Engineer: The target is a PIN domain-containing protein from Bacteroidales. Its largely helical site mixes aromatic and aliphatic side chains with acids, bases and amides, so a nanobody must cover greasy surface without leaving polar groups unpaired.

The target sequence is MRYYLDTNVLIFFLLDNDQLSTDVFEIINDYSNSFYVSSIVVKEIIHLHKRGIIKESRFKTANDILSAIKKAGIEIKPLNEYHLIKYAEMIIPVHEHNDPNDHVIIAQAISDQMPIVSSDHQFKHYTHQGLNFIFNKR

The starting nanobody is QLQLVESGGGLVQAGGSLRLSCTASGSDLDMGWFRQGPGKEREFVAVILWKSGKEYYVDSVKGRFTISRDNAKNTLYLQMNSLKSEDTAVYYCAAKVPNDYRFRYWGKGTRVTVSS

Predicted starting complex, target first:
């Protein structure tokens, strides 16, 4: 089974397993599963690091973050034109969910037909558009 | 170099109880139990995190199994109550350094057989 992780779940996986629900913890610890992040997720975690929001002494440079993702066995999936076409077609309920990076990450997951793990319950608004959403209840 | 040694496996009748132990040669570890039944893939059973003490259980064992540890002895326990035939498996002690991404250290396993 192949799973996308959003930015917060990636942070919880790498840095703070206490924030993982039992269902997500089972998925992560099933070694037959494979985990993926959008390149947009990588951009977001680097941005949070540059702003000093990620309090982790092991992450001194952006290369440290990329190395951690690789060591965890997580594959980075680049954004491509087919993902952007899905994003352009997607109906976005902006007053309930106004994060443009999340919109693109969701479009990528729908386009690639892969479930996404997220702590943001607003992802439920996209399930009728083909999102397979796995909620990480903190 | 980190070594994990399980003990306490055996044959037990359905409805019975068994206590597994795992002694670690290191300290300050996230630790847990995984199991592999006949013809099945290895599955998560229970984990206890070092920093928070938060406990995770697979749904099929909730209310029947209890994970605990004695930090002074570097020993992990699994109390298994109300055992069922589907609990028959080789049980593996596993450990990781906190904030490591995967369980990397594994014991050789201890066999639990639940007879009807």
């Amino acid at each position: 089974m192949r799973y996308y992780l959003d930015t917060n779940v990636l942070i919880f996986f790498l840095l703070d397993n206490d924030q993982l629900s039992t269902d997500v913890f089972e998925i992560i610890n099933d070694y037959s599963n494979s985990f993926y992040v959008s390149s947009i997720v990588v951009k977001e975690i680097i941005h949070l690091h540059k702003r000093g929001i990620i309090k982790e002494s092991r992450f001194k440079t952006a290369n440290d973050i990329l190395s951690a993702i690789k060591k965890a066995g997580i594959e980075i999936k680049p954004l491509n034109e087919y993902h952007l076409i899905k994003y352009a077609e997607m109906i976005i309920p902006v007053h309930e969910h106004n994060d443009p990076n999340d919109h693109v990450i969701i479009a990528q997951a729908i386009s690639d037909q892969m479930p996404i793990v997220s702590s943001d319950h607003q992802f439920k608004h996209y399930t009728h558009q083909g999102l397979n959403f796995i909620f990480n209840k903190r | 170099q980190l070594q994990l040694v399980e003990s306490g496996g055996g044959l037990v009748q359905a409805g019975g109880s068994l206590r597994l132990s795992c002694t670690a040669s290191g300290s300050d570890l996230d630790m847990g139990w995984f199991r592999q039944g006949p013809g099945k893939e290895r599955e998560f059973v229970a984990v206890i995190l070092w920093k928070s003490g938060k406990e995770y259980y697979v749904d099929s064992v909730k209310g029947r199994f209890t994970i605990s540890r004695d930090n002074a002895k570097n020993t992990l326990y699994l109390q298994m109550n109300s055992l069922k035939s589907e609990d028959t498996a080789v049980y593996y002690c596993a450990a990781k350094v906190p904030n490591d991404y995967r369980f990397r250290y594994w014991g050789k396993g201890t066999r639990v057989t639940v007879s009807s």

Analyst: Every structure and outcome here reflects a computed view of the interface, not a laboratory measurement. Numbering runs sequentially along each chain and follows no antibody scheme.

Engineer: Take the binder change V47->W, at the start of CDR2. Which way does binding move?

Analyst: Predicted binding deteriorates sharply. Binder V47 rests against target F25, and with tryptophan there is no reliable placement of the nanobody. A small hydrophobic side chain probably fits beside that ring where an indole crowds it. The starting design remains the current lead.

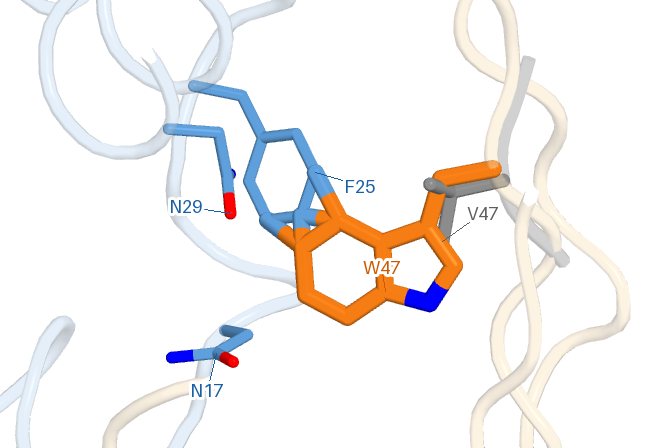
V47->W is shown with target N17, F25 and N29, with the old side chain gray, the new one orange and target residues blue. Throughout, dashed lines are the polar contacts of just the one model drawn; the description keeps to bonds found in a majority of the models.

Engineer: Do N99->R, Y101->F and R102->K together in CDR3 bring stronger binding?

Analyst: No, modelled binding weakens greatly. Binder N99 and Y101 both hydrogen-bond to target R58, and binder R102 bonds to the backbone of target I28. Phenylalanine lacks the hydroxyl and lysine has less hydrogen-bonding capacity than arginine, but the variant's pose is uncertain and no single change can be blamed.

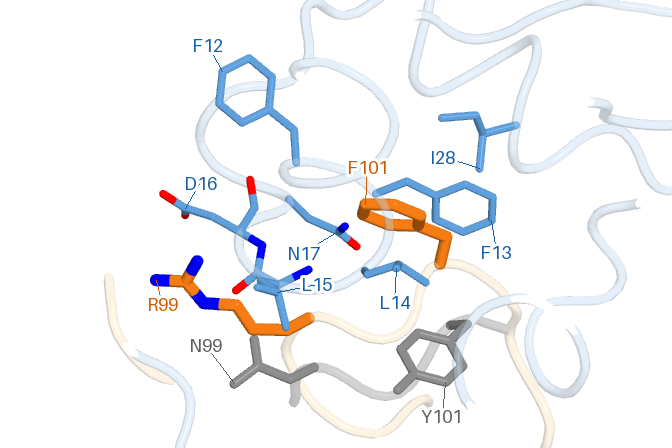
Y101->F and N99->R are laid onto the earlier design's pose, with target F13, L14, N17 and I28.

Engineer: Does N99->S alone make the binder stickier?

Analyst: Yes, it is predicted to be stickier, and it becomes the current lead. Asparagine makes a backbone hydrogen bond with target R58, whereas serine only grazes that residue. The contacts do not explain the gain, though a smaller side chain may suit the loop's shape.

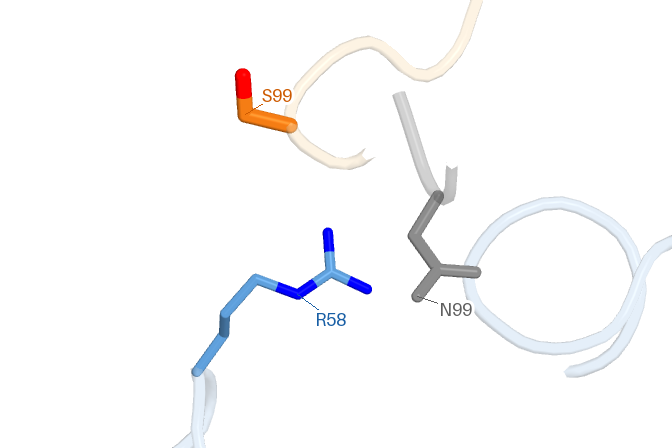
N99->S is shown with target R58, the old binder laid onto the new pose.

Engineer: With S99 carried forward, what direction does binding take for R102->Q?

Analyst: Steeply downward in the prediction, with no dependable pose. Binder R102 lies against target Y31 while bonding to the backbone of target I28. Glutamine is shorter and neutral, so it probably cannot do both jobs.

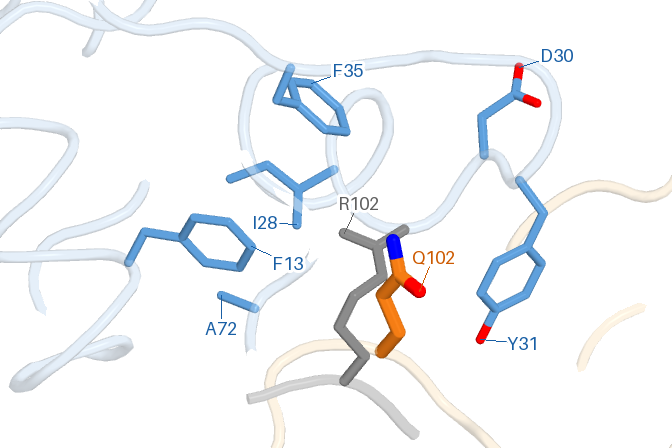
R102->Q appears with target F13, I28, D30 and Y31.

Engineer: Does Y101->R give stronger binding than the current lead?

Analyst: No, computed binding is far weaker. Binder Y101 nestles among target L14, A68, K71 and A72 and hydrogen-bonds to target R58. The variant has no trustworthy pose, but replacing an aromatic ring with a positive charge near two basic residues is plausibly costly.

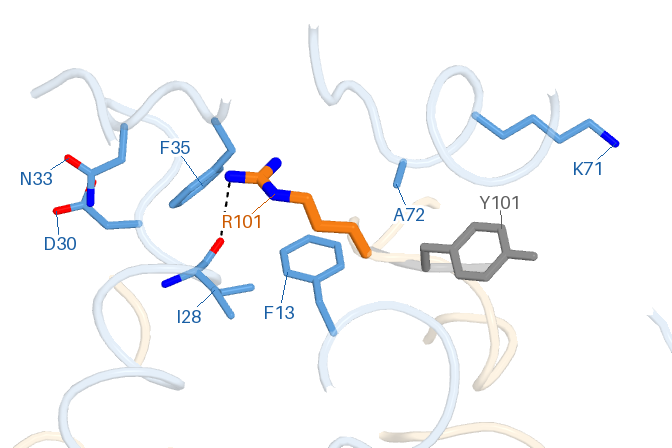
Y101->R appears with target F13, I28, F35, K71 and A72.

Engineer: Is the binder stickier with F103->H, further along CDR3?

Analyst: No, it is expected to be much less sticky, and its placement becomes doubtful. Binder F103 touches target N29 and makes a backbone hydrogen bond with target Y31. Histidine could keep a backbone bond, so its smaller, more polar ring is the likelier problem.

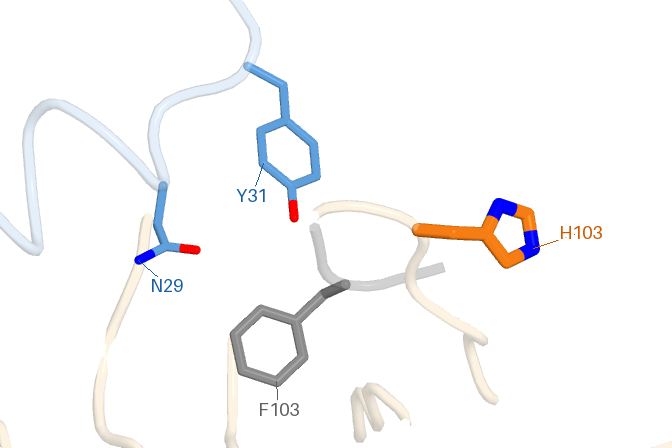
F103->H is laid onto the earlier design's pose, with target N29 and Y31.

Engineer: How does binding shift with V47->F, Y56->W and P98->D together?

Analyst: It is predicted to fall a long way, with no settled pose. Binder V47 and Y56 share target F25, and Y56 also hydrogen-bonds to the backbone of target N17 and L20. Binder P98 has a backbone bond with target R58. Crowding around F25 is plausible, but the three changes cannot be separated.

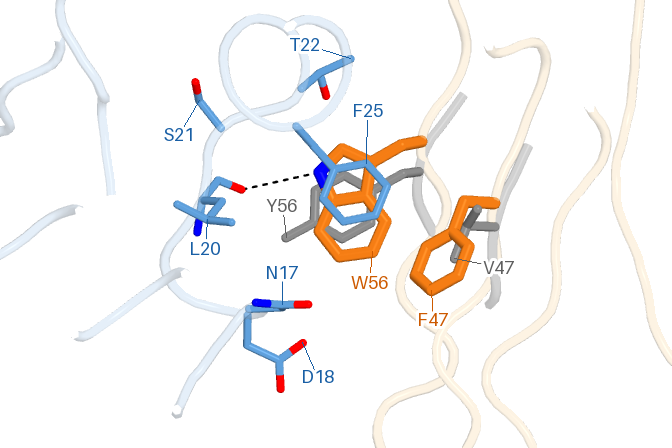
Y56->W and V47->F appear with target N17, L20, T22 and F25.

Engineer: Does combining L49->V, Y56->H and R102->Q strengthen binding?

Analyst: No, modelled binding weakens severely, and the arrangement is unreliable. Valine shortens binder L49, which lies against target N17 and D18, and histidine lacks tyrosine's reach toward the target backbone. Since R102->Q is very damaging alone, this says little about the other two changes.

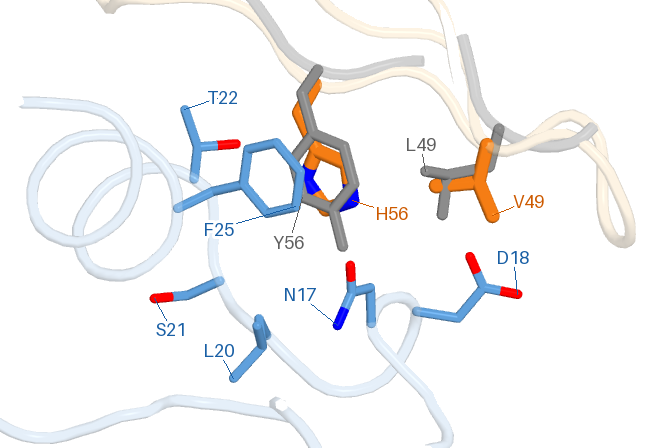
Y56->H and L49->V appear with target N17, D18, L20 and F25.

Engineer: Does L49->I by itself, in CDR2, make the binder stickier?

Analyst: No, it comes out far less sticky in the prediction, without a credible pose. Isoleucine matches leucine in size but branches nearer the backbone. That suggests the fit against target N17 and D18 depends on shape as well as hydrophobicity.

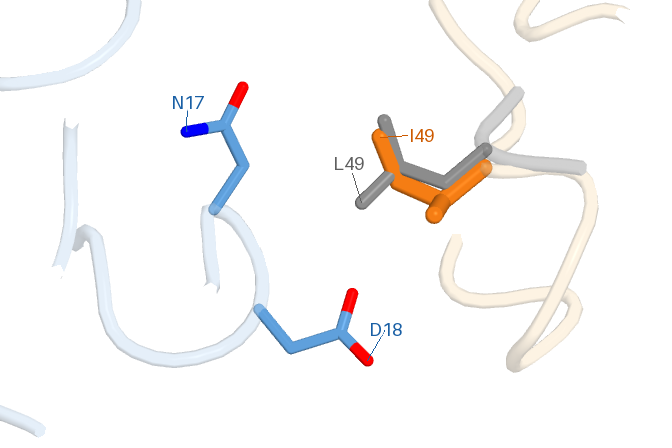
L49->I appears with target N17 and D18.

Engineer: Which way does binding go with K96->R, V97->R and P98->L in CDR3?

Analyst: Predicted binding improves, and all three join S99 in the current lead. Binder R96 hydrogen-bonds to target N17, which K96 only brushes in the previous lead. Position 97 has no consistent target contact before or after, and L98 keeps the backbone bond with target R58. Target K71 gains a backbone hydrogen bond with binder S99 and a salt bridge with binder D100. Removing proline may let the loop adjust, though no change is isolated.

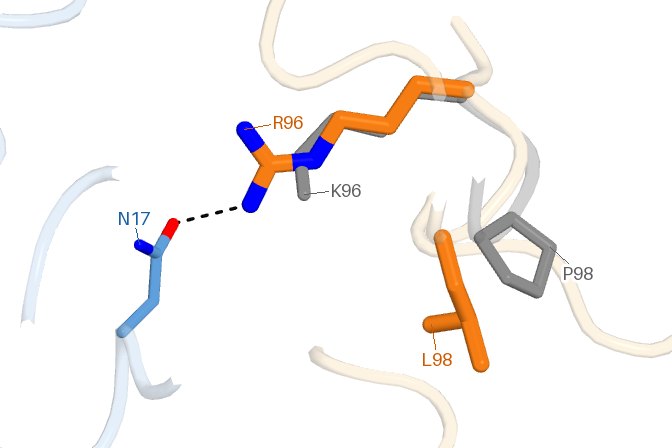
P98->L and K96->R appear with target N17.

Engineer: Do S52->Q, R96->L and Y101->H bring stronger binding than that lead?

Analyst: No, computed binding weakens drastically, leaving the pose in doubt. Each change replaces a hydrogen-bonding residue: binder S52 pairs with target D18, R96 with target N17, and Y101 with target R58. Leucine's side chain cannot make such a bond, but any of the three could contribute.

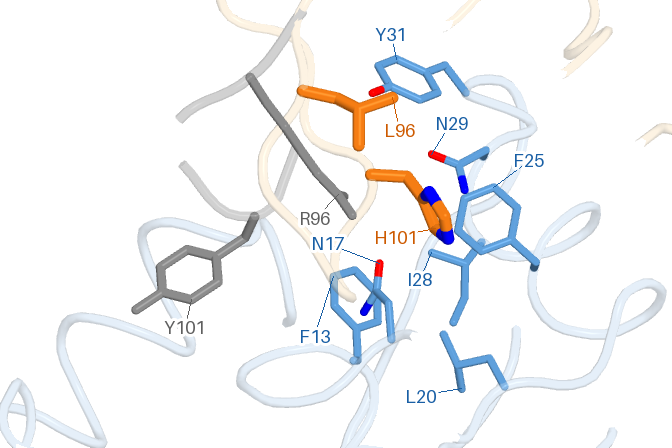
Y101->H and R96->L are laid onto the earlier design's pose, with target F13, N17, F25 and I28.

Engineer: Does Y101->R make the binder stickier in this revised loop?

Analyst: No, it is again predicted to be much less sticky. Arginine leans on target F13 and L14, giving up tyrosine's contacts with target R58, A68, K71 and A72. Binder S99 and D100 also lose their bonds to K71, although D100 still touches it. The tyrosine seems to position its neighbours as well as fill its own site.

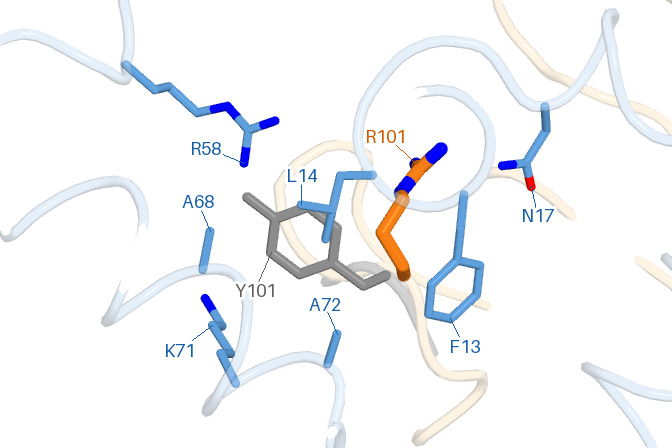
Y101->R appears with target F13, L14, R58, A68, K71 and A72.

Engineer: In which direction does the reversal R96->K move binding?

Analyst: Upward in the prediction, making this variant the current lead. Lysine keeps the hydrogen bond to target N17. Elsewhere, binder S52 trades its hydrogen bond with target D18 for simple contact, and binder D59 comes near the like-charged target E26, so the contacts do not explain the improvement. It does suggest that the earlier gain comes from V97->R, P98->L or both.

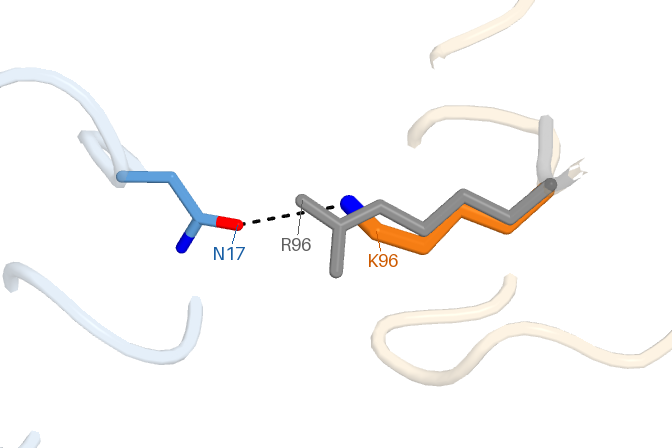
R96->K appears with target N17.

Engineer: Does Y56->G, on the strand leaving the CDR2 loop, produce stronger binding?

Analyst: No, modelled binding weakens. Glycine loses the bonds to the backbone of target N17 and L20 and hardly reaches target F25 and E26. Nearby contacts shift, with binder L49 meeting F25 as binder F44 leaves it. That rearrangement apparently cannot replace the missing ring and hydroxyl.

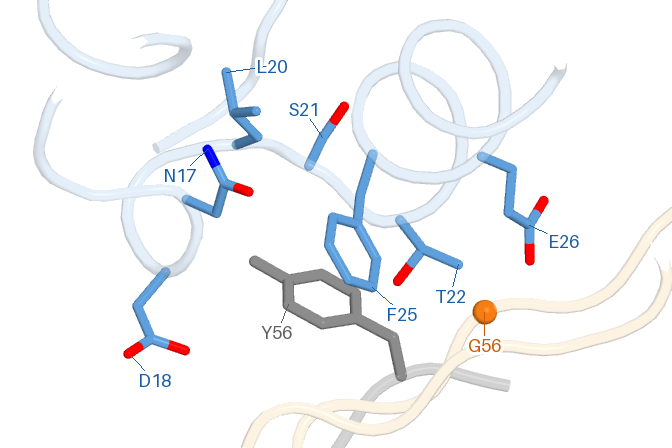
Y56->G appears with target N17, L20, T22, F25 and E26.

Engineer: Is the nanobody stickier with L49->Y?

Analyst: No, it is expected to be far less sticky, with no convincing placement. The space leucine occupies against target N17 and D18 may not accept a rigid ring. Together with the isoleucine result, this points to a narrow shape preference.

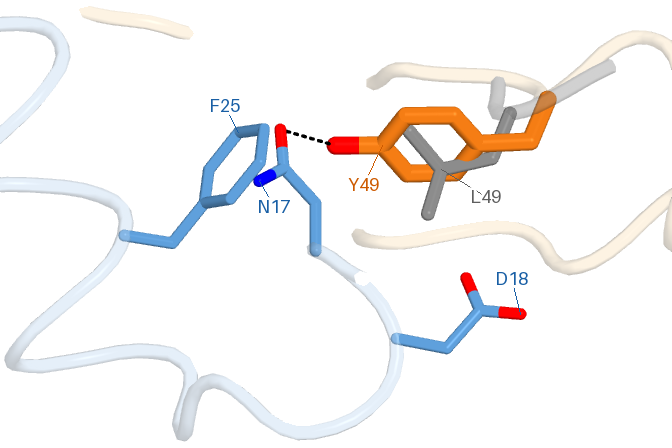
L49->Y appears with target N17, D18 and F25.

Engineer: Which way does Y56->L take binding?

Analyst: Predicted binding deteriorates, so the current lead stands. Leucine still meets target F25 but loses target T22 and the bonds to the backbone of target N17 and L20. Binder S52 regains its bond to target D18, yet hydrophobic contact at position 56 seems insufficient without tyrosine's length and polar tip.

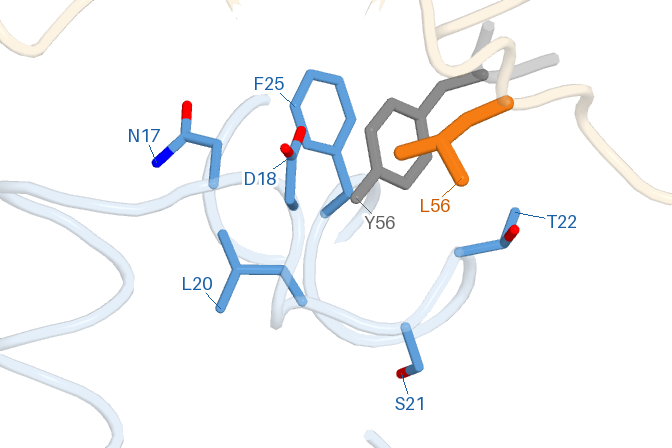
Y56->L appears with target N17, L20, T22 and F25.

Engineer: Which design ranks highest overall?

Analyst: The one carrying V97->R, P98->L and N99->S, with the original K96. Its predicted binding is far better than the start's, and its interface is modelled with confidence.

Its sequence is QLQLVESGGGLVQAGGSLRLSCTASGSDLDMGWFRQGPGKEREFVAVILWKSGKEYYVDSVKGRFTISRDNAKNTLYLQMNSLKSEDTAVYYCAAKRLSDYRFRYWGKGTRVTVSS

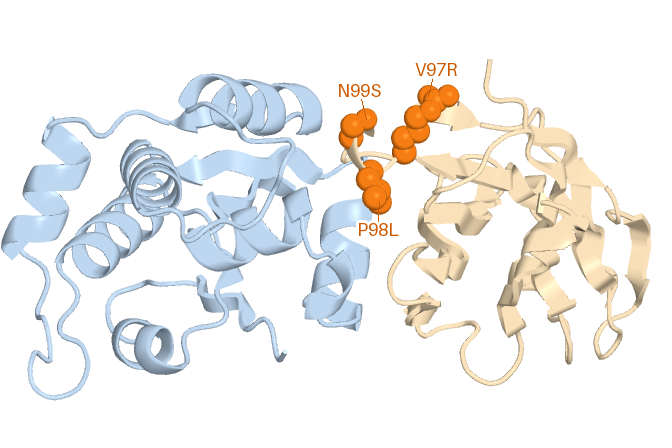
The whole final complex shows the target in pale blue and the binder in pale orange, with side chains that differ from the start as orange spheres.

Engineer: What does this target want from a binder?

Analyst: The predictions favor side chains that combine packing with a well-placed hydrogen bond. Binder Y101 sits among target L14, A68, K71 and A72 while bonding to target R58. Binder R102 lies against target F13, Y31 and A72 while reaching the backbone of target I28. Binder Y56 covers target T22 and F25 while bonding to the backbone of target N17 and L20.

Around these, they favor a small valine at binder position 47, leucine at 49, phenylalanine at 103, and lysine over arginine at 96 for target N17. They also prefer the stretch R97, L98 and S99, with which binder D100 forms a salt bridge to target K71.

They argue against great bulk at binder position 47, earlier branching or a ring at 49, and histidine at 103. Glycine or leucine at 56, arginine at 101 and glutamine at 102 are also disfavored, probably because each gives up a close match of shape and hydrogen bonding.